User: The target is the DNA starvation/stationary phase protection protein from Bacillaceae.

Target sequence: MRGDVLVSNQLHTFLNQQVANFAVLTEKLHHFHYYVNGTSFFTLHNELREEFKYSFERVDDFSERLLMVGGKPITSLKEYLEHTTLVENQKEFKDAQSMLETVIKDYTQLVSELKTGIELADAANDPVSEDFFIGIITYFEDRIWQFKSFLGK

Starting minibinder: QTLPDYRAEGKEIRKAQVALLNIPDPEKRVRDAEALYERFAAFMPRLREHARSVGGPDAEAAKRNYEMNLSIFNSVGKQVGILQNRLANQ

The predicted pose of the binder on its target:
Amino acid sequence: MRGDVLVSNQLHTFLNQQVANFAVLTEKLHHFHYYVNGTSFFTLHNELREEFKYSFERVDDFSERLLMVGGKPITSLKEYLEHTTLVENQKEFKDAQSMLETVIKDYTQLVSELKTGIELADAANDPVSEDFFIGIITYFEDRIWQFKSFLGK
Amino acid sequence: QTLPDYRAEGKEIRKAQVALLNIPDPEKRVRDAEALYERFAAFMPRLREHARSVGGPDAEAAKRNYEMNLSIFNSVGKQVGILQNRLANQ
């Protein structure tokens, strides 16, 4: 495969992987929003709502960016599960702390993947995608800090 | 100055944006992000004027370059705000 085609295919594959990741993350955050309990219920119920809203909006953003760069977004639950690098939630969580630790783990993984995505976008001469990934990294780093602070870490 | 000159300057500004991700000291990261934003803000009027003034075969490309950089500039502004708020809350 020619070098310029390979670079474009790598970026398209990455964007679709992120479509899948944010779709799956949305449902993981729904799970936490619906089942969180304990003394911080009202705060966490509201914060987790904001997180699944953020995640869901990224599905649209990644899908539309993929269309703009000439790719084809996946749109089925089967494809999301096949392409995601995230692990679906276990059936039950002990407490809110274990839920937030999962959020921190997933956000940390996505930050790492998005940093790799910056390299792919740069190789493809796609500064719009590069900036898009940087914005999400900045948001997640801030939320990781906030959730760690909430947990006393 | 020509369209390639403006594209090259924009690329140098965006390299500085990527470099922010590698700054571990939050105070330095905010200072560098603010300096980047000021540099980008100074670039945008010059880029806008070029896009308005260029004619012929480069006119559409110059408008697209301006619109692309405007989108990124607005995004950088939001990113700087997040970094500033994080520092203020430490």
């Amino acid at each position: 495969m020619r070098g310029d085609v390979l670079v474009s295919n790598q970026l398209h594959t990455f964007l679709n992987q992120q479509v899948a990741n944010f779709a799956v993350l949305t449902e993981k955050l729904h799970h936490f929003h619906y089942y969180v309990n304990g003394t911080s219920f009202f705060t966490l119920h509201n914060e987790l709502r904001e997180e699944f809203k953020y995640s869901f909006e990224r599905v649209d953003d990644f899908s539309e960016r993929l269309l703009m760069v000439g790719g084809k977004p996946i749109t089925s639950l089967k494809e999301y599960l096949e392409h995601t690098t995230l692990v679906e939630n276990q059936k039950e969580f002990k407490d809110a702390q274990s839920m937030l630790e999962t959020v921190i783990k997933d956000y940390t993984q996505l930050v790492s993947e998005l940093k790799t995505g910056i390299e792919l976008a740069d190789a493809a001469n796609d500064p719009v995608s590069e900036d898009f990934f940087i914005g999400i990294i900045t948001y997640f780093e801030d939320r990781i800090w906030q959730f760690k602070s909430f947990l006393g870490k | 100055q020509t369209l390639p000159d403006y594209r090259a300057e924009g690329k140098e500004i965006r390299k500085a944006q990527v470099a922010l991700l590698n700054i571990p000291d939050p105070e330095k990261r905010v200072r560098d992000a603010e300096a980047l934003y000021e540099r980008f803000a100074a670039f945008m009027p010059r880029l806008r004027e070029h896009a308005r003034s260029v004619g012929g075969p480069d006119a559409e490309a110059a408008k697209r370059n301006y619109e692309m950089n405007l989108s990124i500039f607005n995004s950088v502004g939001k990113q700087v705000g997040i970094l500033q708020n994080r520092l203020a809350n430490q």

Model: All structures and outcomes here come from computational predictions, not from measurements.

User: What happens when the binder takes Q17R and K28L together?

Model: The model finds this variant far more likely to bind, and it becomes the running best. In helix 1, Q17 hydrogen-bonds to the target's D131 and rests against I134. R17 keeps the I134 contact and forms a salt bridge with D131, while the binder's Q79 loses its own hydrogen bond to that aspartate. Position 28, in helix 2, has no steady target contact either way. Arginine pairing with the carboxylate is a plausible cause, but this variant cannot separate the replacements.

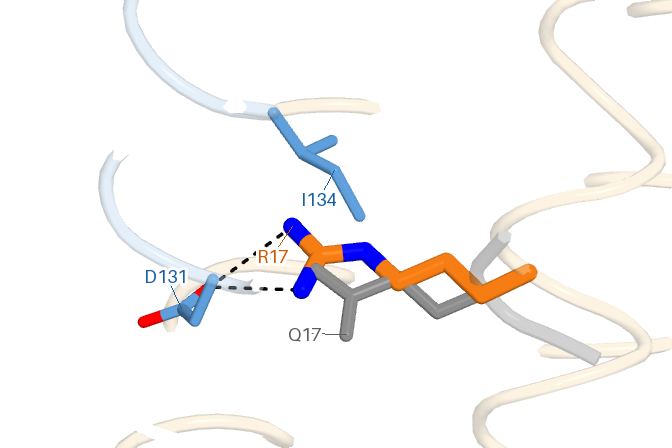
Q17R beside the target's D131 and I134, with the old side chain gray, the new one orange and target residues blue. Dashes in these pictures mark polar contacts in a single prediction; the text counts only contacts that most of the models share.

User: What about R17Q with I82Q?

Model: Binding becomes far less likely by the model, so neither is kept. Position 17 trades its salt bridge for a hydrogen bond to the target's D131, and the binder's Q79 bonds to D131 again. In helix 3, Q82 only grazes the target's T138, where I82 sat firmly. Either weakened contact could be responsible.

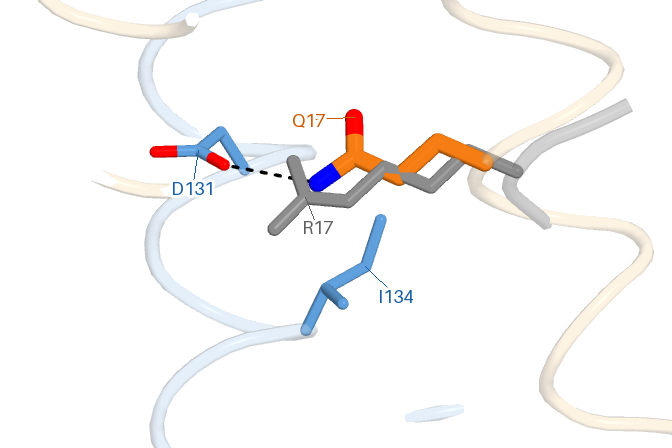
R17Q with the target's D131 and I134.

User: And R14D with R17M?

Model: This variant is far less likely to bind, by the model, and is dropped. In the running best, R14 of helix 1 lies against the target's P127 and R17 pairs with D131. The variant cannot be placed reliably, so its contacts are unknown. Removing positive charges and adding a negative one probably suits this acidic surface poorly.

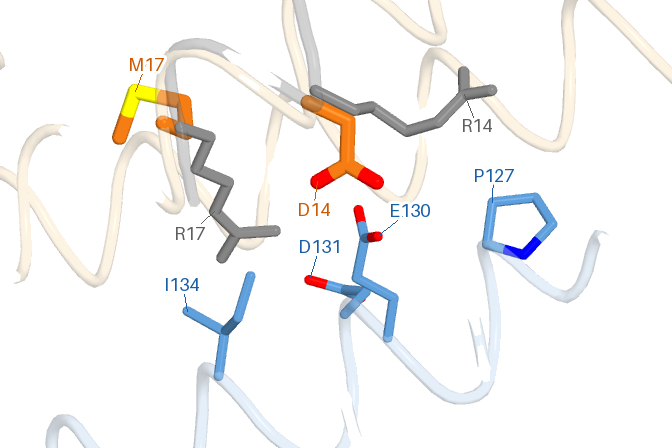
R14D and R17M laid onto the earlier design's pose, near the target's P127, E130, D131 and I134.

User: How does K15R fare?

Model: The predicted chance of binding is about the same, and K15 stays. This helix 1 lysine has no steady target contact, and arginine only brushes the target's D122. Exchanging similar charges at the rim seems to matter little.

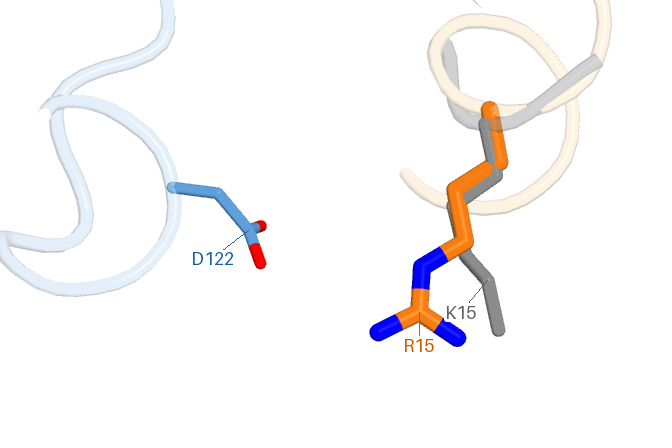
K15R near the target's D122.

User: What does R17T do?

Model: It makes the design far less likely to bind in the model. Short, neutral threonine loses the salt bridge to the target's D131 and hardly reaches I134. The binder's Q79 regains its hydrogen bond to D131, which apparently cannot compensate. R17 stays.

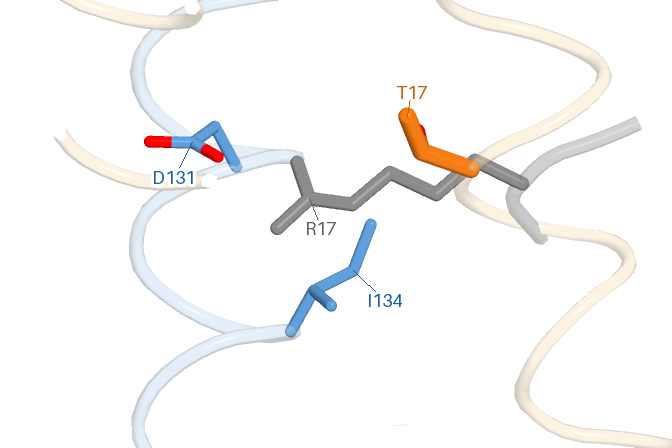
R17T with the target's D131 and I134.

User: And I82Q alone?

Model: The model rates it about as likely to bind, so I82 remains. Glutamine lies against the target's T138 as isoleucine does, while the binder's R86 leaves W145 for a salt bridge with E141. Position 82 thus tolerates a polar side chain, which points to R17Q as the main cost when the two were combined.

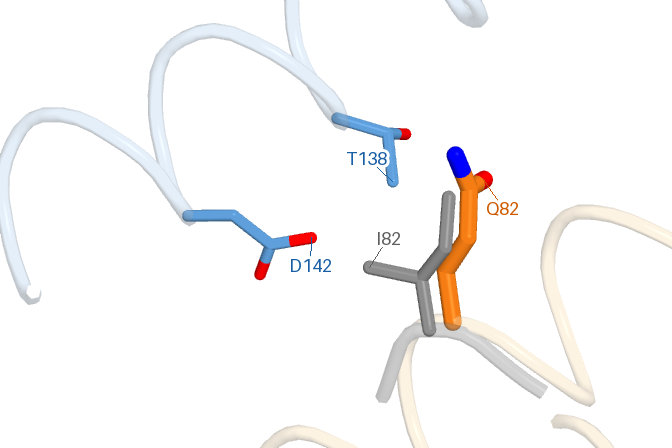
I82Q with the target's T138 and D142.

User: What comes of Q79E?

Model: By the model it is more likely to bind, and it becomes the running best. In helix 3, Q79 only skims the target's I134 and T138, whereas E79 settles against T138. That closer fit may help, but the new negative charge also sits near the target's D131, which would normally be unfavorable. The contacts do not fully explain the gain.

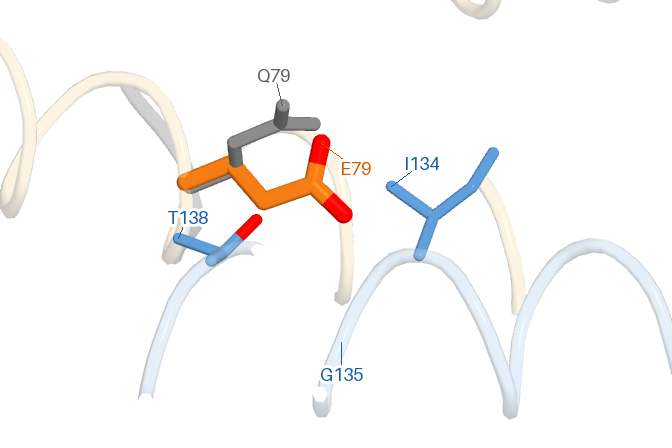
Q79E with the target's I134, G135 and T138.

User: What about P4A?

Model: The modelled likelihood of binding hardly moves, and P4 is retained. Neither proline nor alanine makes a steady target contact from this spot early in helix 1, so the interface presumably has little to gain or lose.

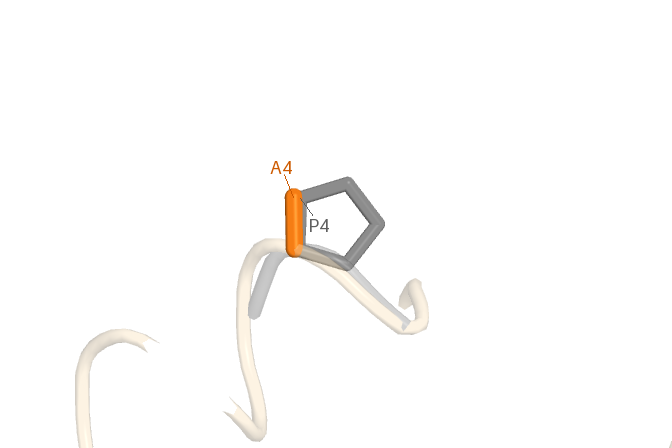
P4A, with no target residue close enough to draw.

User: How about V18I?

Model: Binding is about equally likely in the model, so V18 stays. Both side chains reach from helix 1 to the target's I118 and E130. The site appears to accept either branched hydrophobic residue without rewarding the extra carbon.

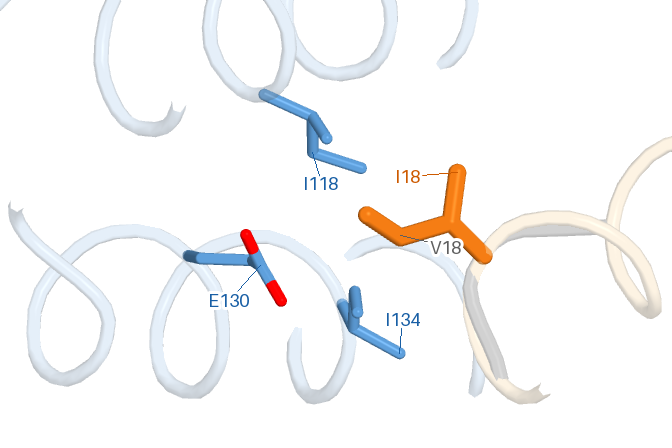
V18I with the target's I118, E130 and I134.

User: What is the result of R17Y?

Model: The model makes this variant far less likely to bind, and it is set aside. Tyrosine still leans on the target's I134 but gives up the contact and salt bridge with D131. The binder's V18 also loses E130, and R86 loses its salt bridge to D142. An aromatic ring seems no substitute for arginine's charged tip.

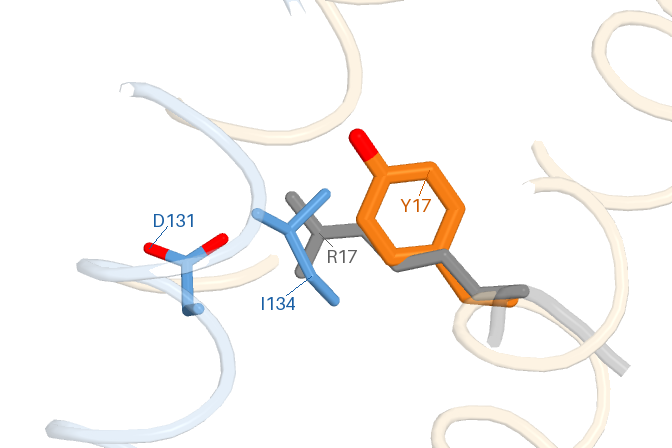
R17Y with the target's D131 and I134.

User: And L28K?

Model: Predicted binding is essentially unchanged, and L28 is carried forward. Neither residue makes steady contact with the target. Since restoring lysine has so little effect, the first variant's gain most likely came from Q17R.

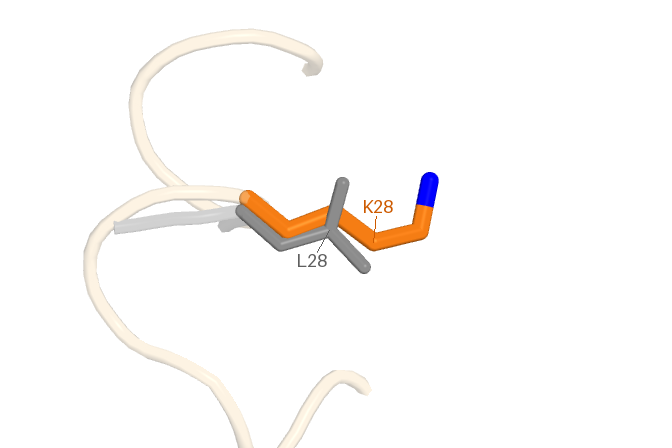
L28K, with no target residue near enough to show.

User: What happens with R17E and N22R?

Model: Together they leave the design less likely to bind, by the model, and are not kept. E17 still touches the target's D131 and I134, but like charges now face each other in place of the salt bridge. In helix 1, N22 grazes the target's K115, while R22 has no steady partner. The binder's V18 shifts from I118 to I134, and R86 loses its bridge to D142. Charge reversal at 17 is the likelier cause, though it is not isolated.

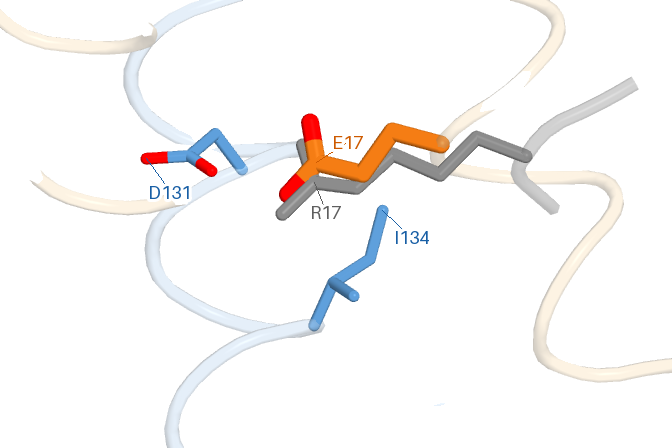
R17E with the target's D131 and I134.

User: How do K11N and N89M fare together?

Model: The model sees about the same chance of binding, so the running best stands. In helix 1, N11 loses the faint contact K11 has with the target's D122. At the end of helix 3, M89 rests on the target's W145 just as N89 does. Methionine often suits an aromatic neighbor, but this pair shows no net benefit.

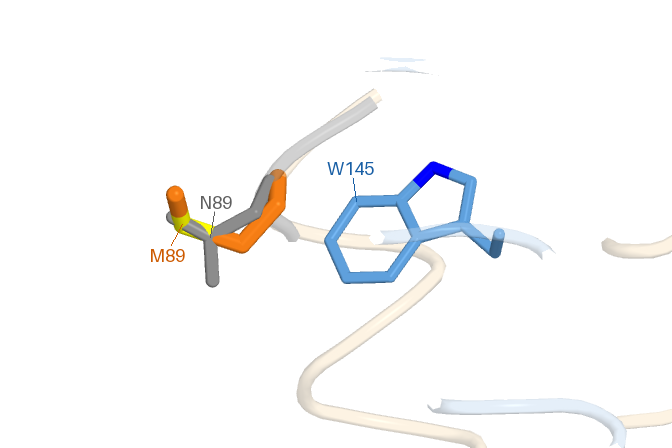
N89M beside the target's W145.

User: What about S75K with E79R?

Model: This variant is less likely to bind according to the model, and S75 and E79 stay. In helix 3, K75 turns serine's hydrogen bond with the target's D131 into a salt bridge, while R79 keeps T138 and pairs with D142. However, the binder's I82 comes away from T138 and D142, and N89 from W145. The longer side chains may dislodge the end of the helix, outweighing the new charge pairs.

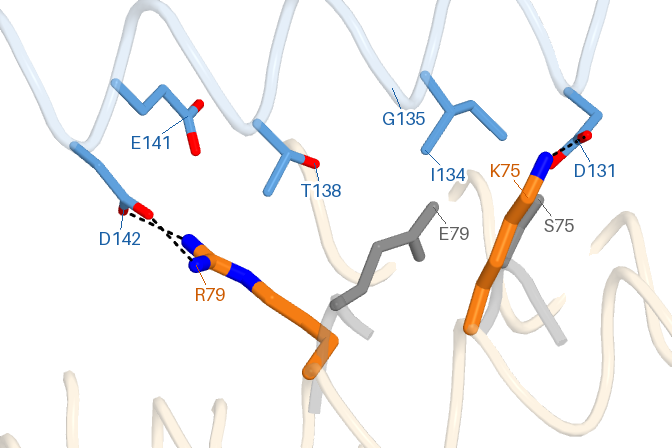
S75K and E79R with the target's D131, I134, G135, T138, E141 and D142.

User: And R17E with R86Q?

Model: Modelled binding is far less likely, and both are discarded. E17 again puts a negative charge beside the target's D131. In helix 3, Q86 still touches the target's D142 but loses arginine's salt bridge to it and the contact with W145. The drop exceeds that of R17E with N22R, hinting that R86 contributes, although the differing partners leave this uncertain.

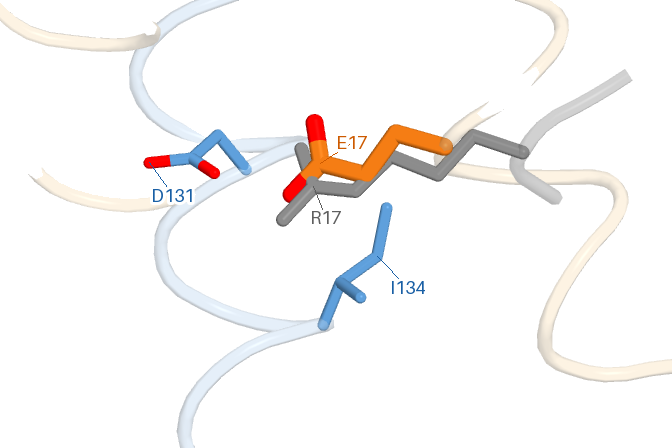
R17E, from the variant with R86Q, beside the target's D131 and I134.

User: What do R17V and E79D give?

Model: They give a design that the model finds far less likely to bind, so neither is adopted. No dependable placement emerges, leaving the new contacts unknown. Valine cannot form R17's salt bridge with the target's D131, and aspartate may be too short to reach T138 as E79 does. Their separate effects are unresolved.

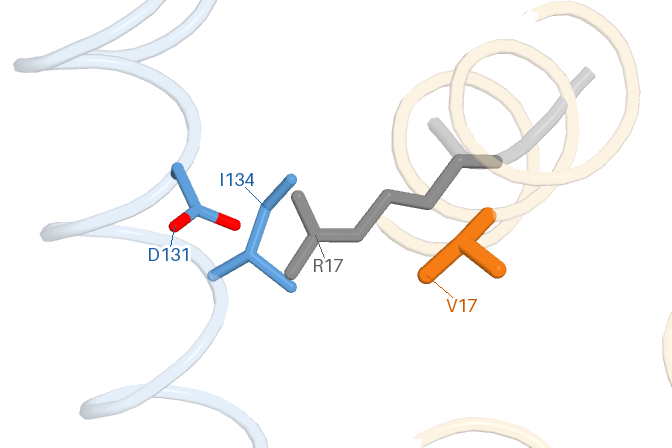
R17V with the target's D131 and I134.

User: What about R17K?

Model: It is far less likely to bind by the model, and R17 stays. Lysine keeps the salt bridge to the target's D131 and the contact with I134, but fits less closely against D131, while the binder's R86 gains a bridge to E141. These modest shifts hardly explain so large a drop. Arginine's broad, flat guanidinium group may provide a fit and hydrogen-bond geometry that lysine's amine cannot.

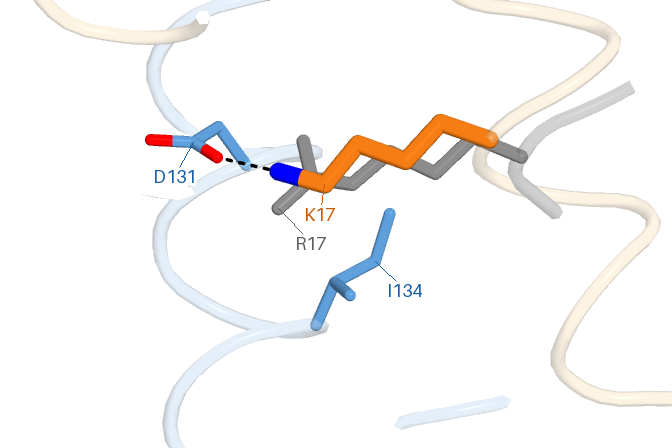
R17K with the target's D131 and I134.

User: Which design is best overall?

Model: The one carrying Q17R, K28L and Q79E, which the model finds far more likely to bind than the start, with a confidently predicted interface.

Final sequence: QTLPDYRAEGKEIRKARVALLNIPDPELRVRDAEALYERFAAFMPRLREHARSVGGPDAEAAKRNYEMNLSIFNSVGKEVGILQNRLANQ

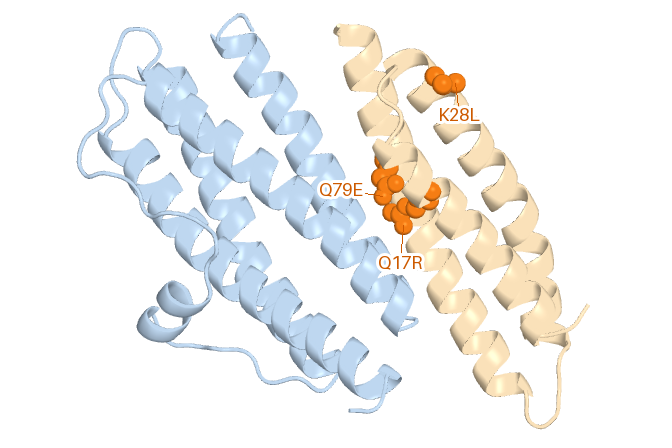
The whole final complex, with the target pale blue, the binder pale orange and side chains that differ from the start as orange spheres.

User: What does this target want from a binder?

Model: Above all, the predictions favor arginine at binder position 17, paired with the target's D131 and lying against I134. Every variant that replaces it fares worse, even with lysine. They also favor glutamate over glutamine at 79, against T138, and support keeping S75 hydrogen-bonded to D131 and R86 engaging D142 and W145, though those two are never changed alone.

Binder position 18 accepts valine or isoleucine against the target's I118, and 82 accepts isoleucine or glutamine against T138. The hydrophobic L21, M68 and I72, and R29 with its salt bridge to the target's E141, also carry the modelled interface but are never varied. The replacements at 4, 11, 15, 28 and 89 make little difference.

The predictions argue against giving up R17, and against adding long positive side chains at 75 and 79 together. Although this surface is acidic, extra salt bridges do not necessarily make predicted binding more likely.